A tryptophan on one of the target's helices marked this site, which also took in neighbouring strands and loops. The target was a bacterial microcin J25-processing protein McjB C-terminal domain-containing protein, and the binder was a nanobody, numbered sequentially along its chain. All structures and outcomes here were computed, and none was tested experimentally.

Target sequence: MPGRRASRARALAVRRDGAGMRHRAPDWAFLLASSDAPEPPPVSMPLRARAAVHAARALWMLRKHGWGPAHRYLQQLRPVSGSDRYTALPPPVAIRLARQEILWSQLVLRILEPNGLCLPRSFSLAVYLSALGLPCEVTVARELCSSNPEYSFHSWAELHGEVLNDTAAVKQGFKVLQRVSAHALAARGGSTHPAQR

Starting nanobody, the first working design: QVQLQESGGGLVQPGGSLRLSCAASGSDLGNYIMGWYRQVPGKERELVATILSEDLKDFADSARGRFTISRGNAKNTVYLQMNNLKPEDTAVYYCWSRSIFGSDGPTWGQGTQVTVSS

## Positions 53 and 55

The first mutant changed S to M at position 53 and D to H at position 55, both in CDR2. S53 had rested on the target's W67, while D55 had hydrogen-bonded to its H71 and formed a salt bridge with R72. Against the working design, the mutant lost on predicted affinity and was dropped.

M53 reached the target's W67 and G68, but H55 found no steady partner, and the binder's L56 came off W67. The bulkier pair may have sat poorly against this helix, though neither substitution could be blamed alone.

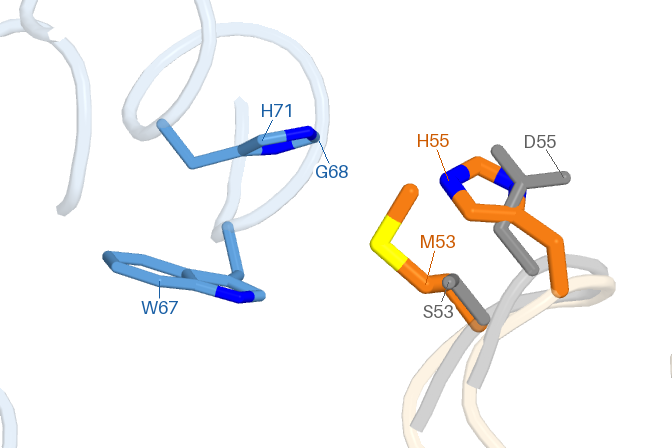
S to M at position 53 and D to H at position 55 by the target's W67, G68 and H71, with old side chains gray (overlaid on the new pose), new ones orange and target residues blue. Only one of the repeated predictions is pictured each time, with dashes for its possible hydrogen bonds; some don't hold up in repeat predictions, and the text doesn't count them.

## Positions 30 and 101

Next came G to T at position 30 in CDR1 and F to K at position 101 in CDR3. G30 had only grazed the target's G66 and W67, whereas F101 had packed against L62, R63, E113 and P120. With these substitutions, predicted affinity decreased, and both were discarded.

T30 met the target's H65. K101 formed a salt bridge with E113, but gave up the ring's packing and put a positive charge beside the target's R63. That exchange was the likelier cause, although it was not isolated.

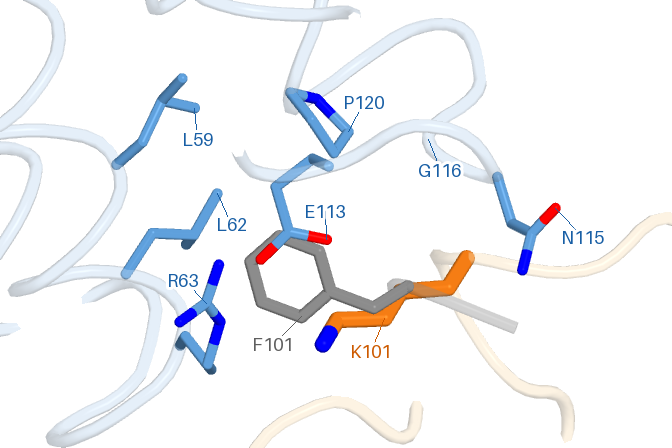
F to K at position 101 among the target's L62, R63, E113 and P120.

## Position 102

This mutant changed G to S at position 102, a CDR3 residue that had brushed the target's N115 and L117. In the model, it left the binder no more or less sticky, and glycine stayed.

Serine merely skimmed L117, suggesting that its hydroxyl had little to do. The backbone hydrogen bond from the binder's I100 to the target's L117 disappeared without evident cost.

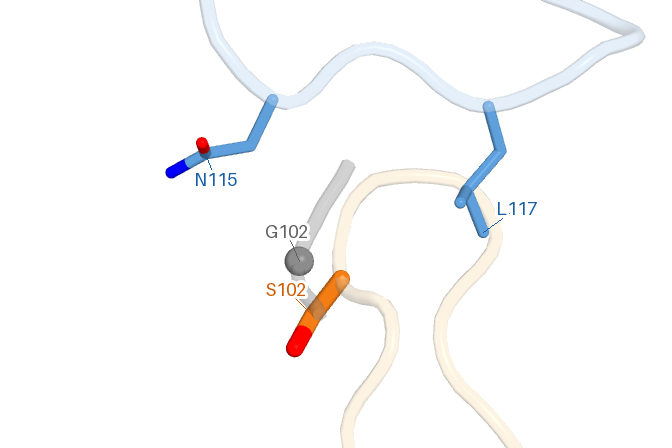
G to S at position 102 near the target's N115 and L117.

## Position 106

Further along CDR3 came P to L at position 106, where proline had packed against the target's E150. The leucine mutant tied with the working design on predicted affinity and was not kept.

L106 touched both P149 and E150 of the target, and the binder's R98 gained a hydrogen bond to the E150 backbone. Meanwhile, framework residue Y37 lost its hydrogen bonds to that target loop, so gains and losses may have cancelled.

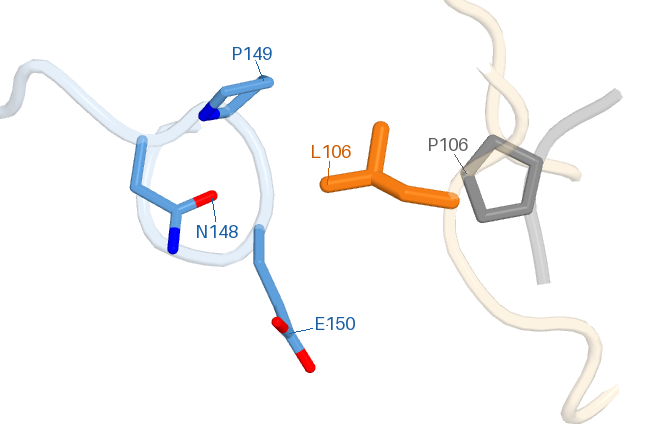
P to L at position 106 beside the target's N148, P149 and E150.

## Position 30

Here the sole substitution was G to I at position 30, replacing the glycine that had hovered by the target's G66 and W67. As a result, predicted affinity increased, and this mutant became the working design.

I30 packed against the target's H65 and G66. CDR3 also gained contacts, with the binder's R98 settling on the target's L117 and I100 on P120. A branched hydrophobic side chain probably covered surface that glycine had left bare and helped seat the other loops.

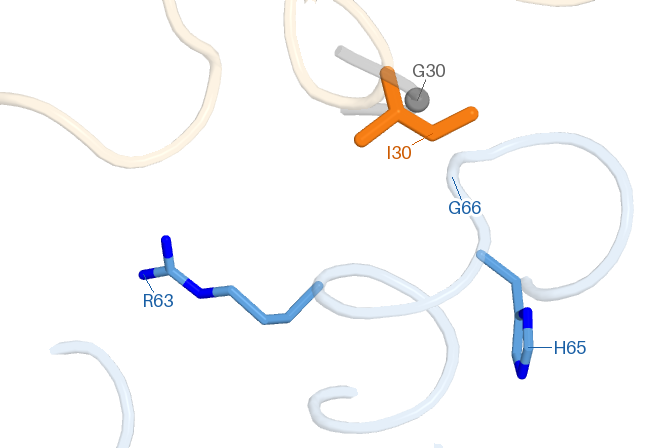
G to I at position 30 next to the target's R63, H65 and G66.

## Positions 103 and 106

Two CDR3 substitutions followed, S to P at position 103 and P to G at position 106. S103 had lacked a steady partner, and P106 had lain against the target's E150. The pair made the modelled binder stickier, and both joined I30 in the working design.

P103 packed on the target's N115, and the G106 backbone hydrogen-bonded to E150. Unlike proline, glycine has a backbone NH and considerable freedom to turn, which may have let the loop fit better. This mutant did not separate the two contributions.

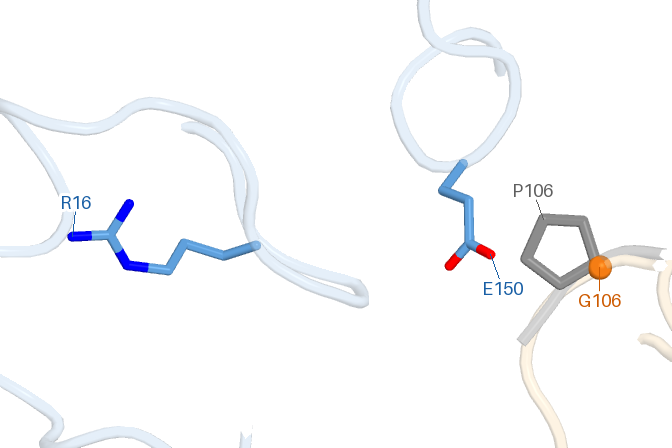
P to G at position 106 with the target's R16 and E150.

## Positions 55 and 100

This mutant combined D to E at position 55 with I to R at position 100. D55 had contacted the target's H71 and paired with R72. I100 had packed on the target's L62 and P120 and shared a backbone hydrogen bond with L117. Against the working design, it lost heavily on predicted affinity and was set aside.

E55 kept H71 but missed the salt bridge. R100 touched only the target's L119, and the binder's R98 lost its own salt bridge to the target's E150. A long, charged side chain in a hydrophobic patch plausibly unseated CDR3, though position 55 may have contributed.

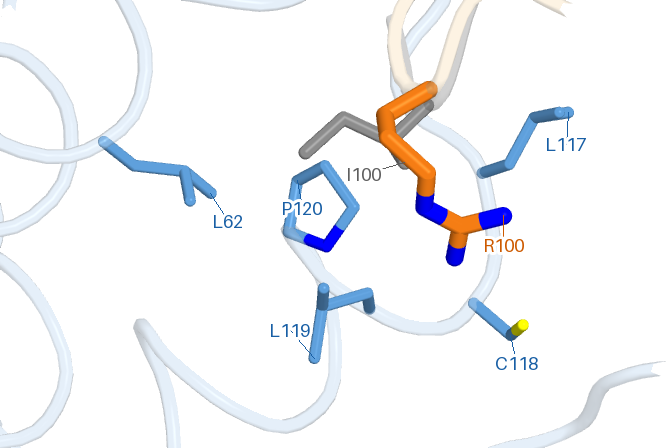
I to R at position 100 among the target's L62, L117, L119 and P120.

## Positions 57 and 98

The next pair was K to L at position 57 in CDR2 and R to K at position 98 in CDR3. K57 had made no lasting contact, while R98 had packed on the target's L117 and E150, forming a salt bridge with the latter. Predicted affinity held, and neither was adopted.

L57 also stayed clear of the target, and K98 reproduced arginine's contacts, as might be expected of another long, basic side chain.

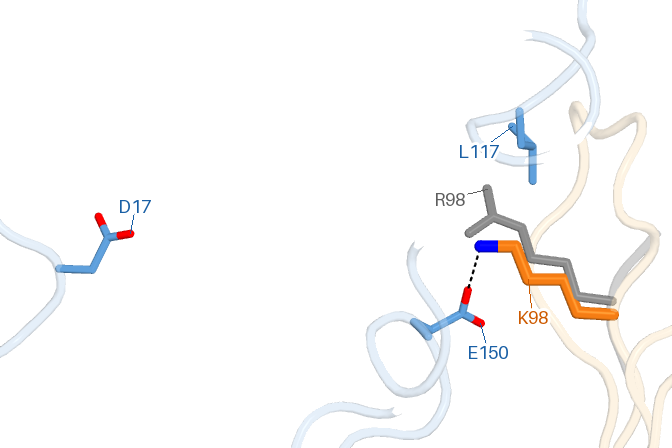
R to K at position 98, from the double mutant, with the target's D17, L117 and E150.

## Position 98

R to K at position 98 was then made alone, again replacing the arginine that lay against the target's L117 and E150. It rendered the modelled binder neither more nor less sticky, so arginine remained.

Lysine again preserved the packing and salt bridge. The tie also implied that leucine at position 57 had hidden no sizeable effect.

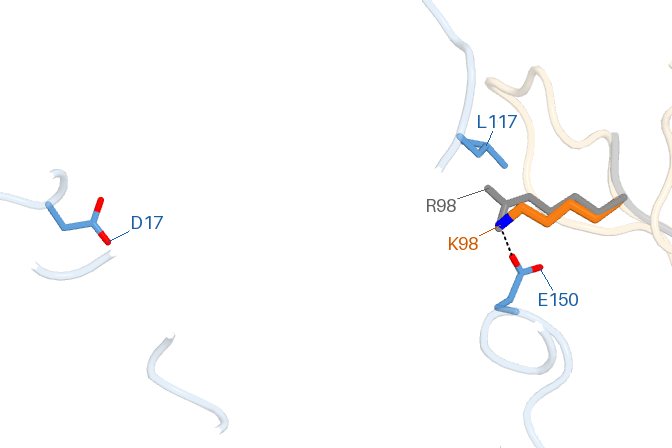
R to K at position 98 alone, near the target's D17, L117 and E150.

## Positions 31 and 56

This mutant carried N to G at position 31 in CDR1 and L to F at position 56 in CDR2. N31 had packed on the target's R63 and hydrogen-bonded to the backbone of L62 and R63. L56 had nestled among the target's W67, V140 and L177. The mutant fell far behind the working design on predicted affinity and was dropped.

G31 scarcely reached the target's G66. F56 left W67 and lay against the strand residues V140, F153, L177 and Q178. Removing one side chain while enlarging the other may have loosened both loops from the helical side of the site, but their shares were unclear.

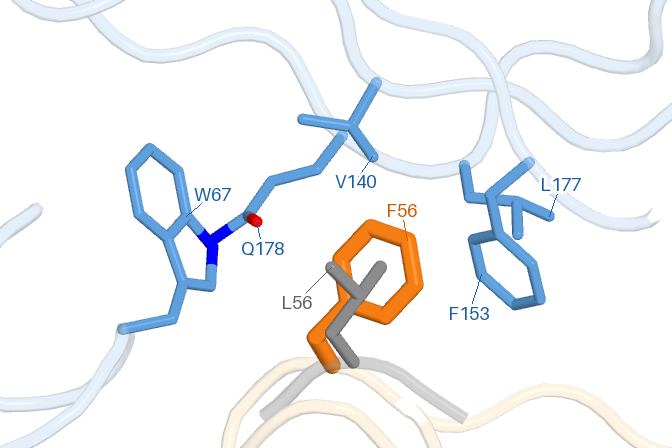
L to F at position 56 among the target's W67, V140, F153, L177 and Q178.

## Position 33

In CDR1 came I to L at position 33, where isoleucine had packed against the target's F153. Predicted affinity was essentially unchanged, and isoleucine was retained.

Leucine met the same ring, which apparently accepted either branching pattern in a hydrophobic side chain of this size.

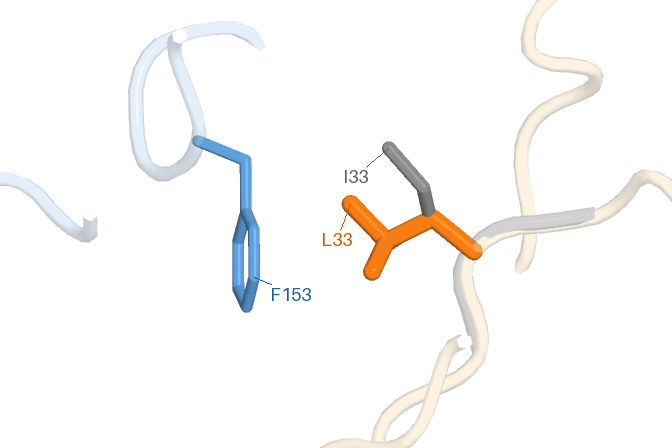
I to L at position 33 against the target's F153.

## Positions 102 and 103

G to S at position 102 was now paired with P to S at position 103. G102 had grazed the target's N115 and L117, and P103 had packed on N115. The modelled binder came out about as sticky as before, and the working design stood.

Both serines only brushed N115 and L117. Since proline's packing seemed dispensable, G106 may have supplied more of the earlier gain.

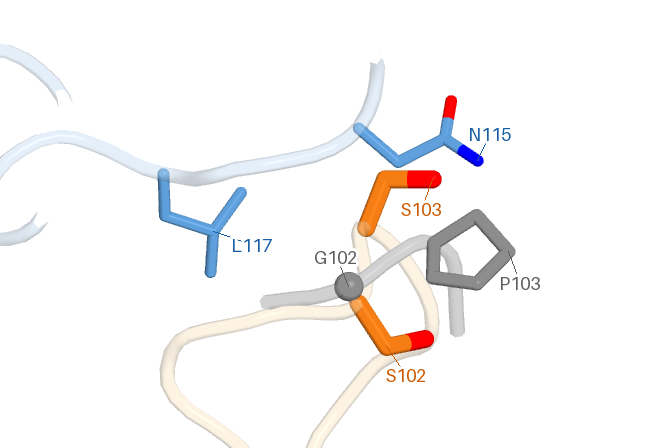
G to S at position 102 and P to S at position 103 by the target's N115 and L117.

## Positions 52 and 56

Within CDR2, L to W at position 52 came with L to I at position 56. Both leucines had packed on the target's W67, with L56 also touching V140 and L177. Against the working design, this mutant lost by a wide margin on predicted affinity and was discarded.

W52 abandoned W67 for the target's L119, V140 and F153. I56 kept W67 and L177 but traded V140 for Q178, and the binder's S53 lost W67. The large indole may have displaced the loop, although isoleucine's different shape could also have mattered.

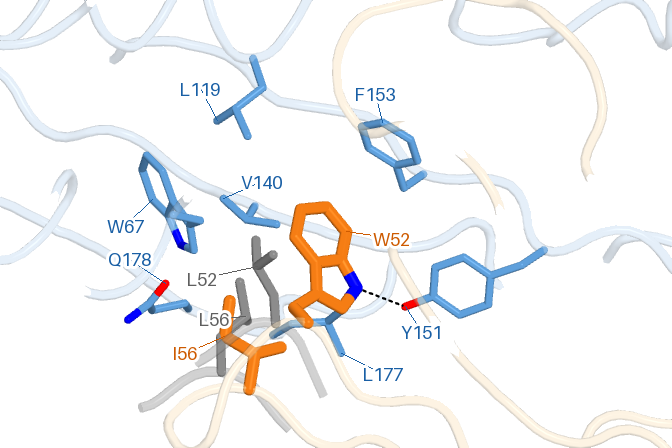
L to W at position 52 and L to I at position 56 around the target's W67, L119, V140, F153 and L177.

## Positions 31 and 55

Another mutant joined N to H at position 31 with D to T at position 55. N31 had engaged the target's R63 and the backbone there and at L62, while D55 had contacted H71 and paired with R72. Predicted affinity held steady, and neither substitution was carried forward.

H31 still packed on R63 but without the hydrogen bonds, and T55 just skimmed the target's H71 and Q178. Those hydrogen bonds and the R72 salt bridge therefore looked expendable, which pointed toward position 100 in the earlier loss with E55.

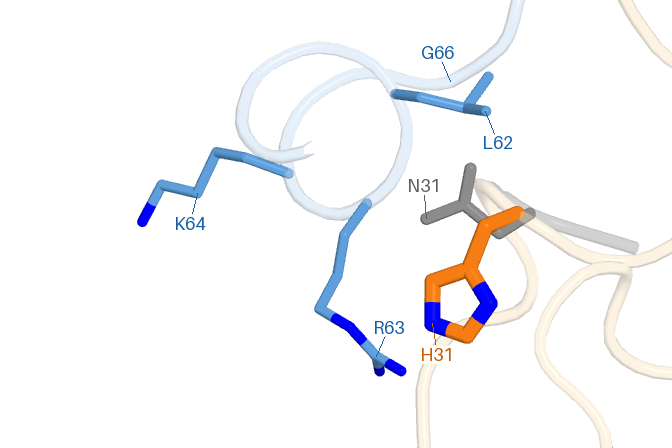
N to H at position 31 beside the target's L62, R63, K64 and G66.

## Positions 98 and 103

R to K at position 98 was combined with P to S at position 103. R98 had contacted the target's L117 and E150, and P103 its N115. Together they made no appreciable difference to predicted stickiness, and the working design was kept.

K98 retained only L117, S103 had no steady contact, and the binder's G106 lost its hydrogen bond to the target's E150. These polar links may have been worth little individually, but the contacts did not fully explain the tie.

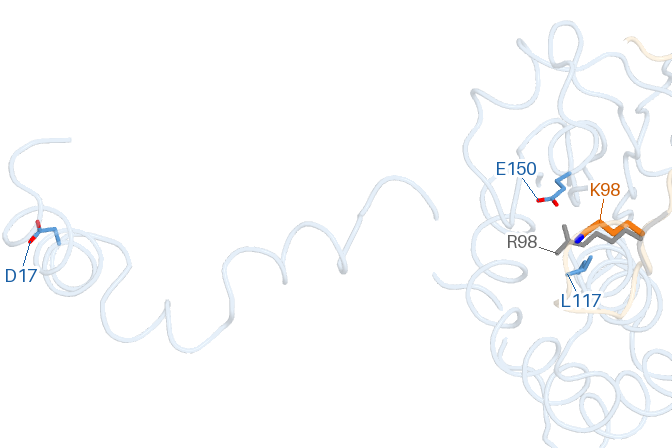
R to K at position 98, in the mutant with S103, near the target's D17, L117 and E150.

## What the predictions favored

The best design carried G to I at position 30, S to P at position 103 and P to G at position 106. Its interface was modelled with confidence, and its predicted affinity was far better than the starting nanobody's.

Final sequence: QVQLQESGGGLVQPGGSLRLSCAASGSDLINYIMGWYRQVPGKERELVATILSEDLKDFADSARGRFTISRGNAKNTVYLQMNNLKPEDTAVYYCWSRSIFGPDGGTWGQGTQVTVSS

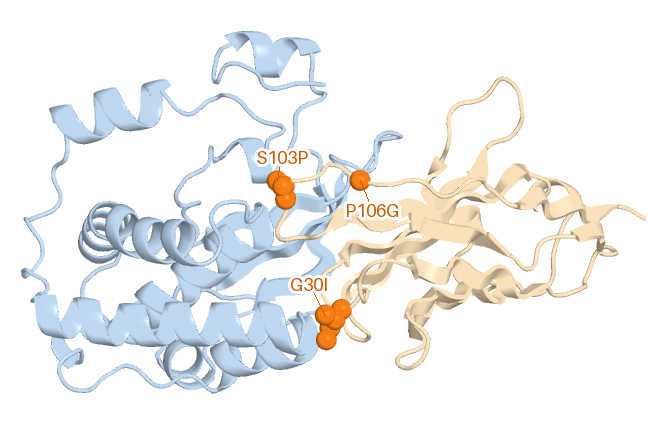
The final complex, with the target pale blue, the binder pale orange and side chains that differ from the start as orange spheres.

The predictions favored close hydrophobic packing: isoleucine at binder position 30 against the target's H65 and G66, leucines at 52 and 56 around W67, and isoleucine or leucine at 33 on F153. In CDR3, they favored I100 and F101 over the target's L62 and P120, and probably glycine at 106 beside E150.

Binder position 98 accepted either arginine or lysine, and 57, 102 and 103 tolerated the alternatives tried. The binder's D58 paired with the target's R142 and K175 but was never varied. The combinations to avoid were those that put a positive charge at 100 or 101, larger aromatics at 52 or 56, glycine at 31, or methionine at 53 with histidine at 55, though each of these was seen only in a double mutant.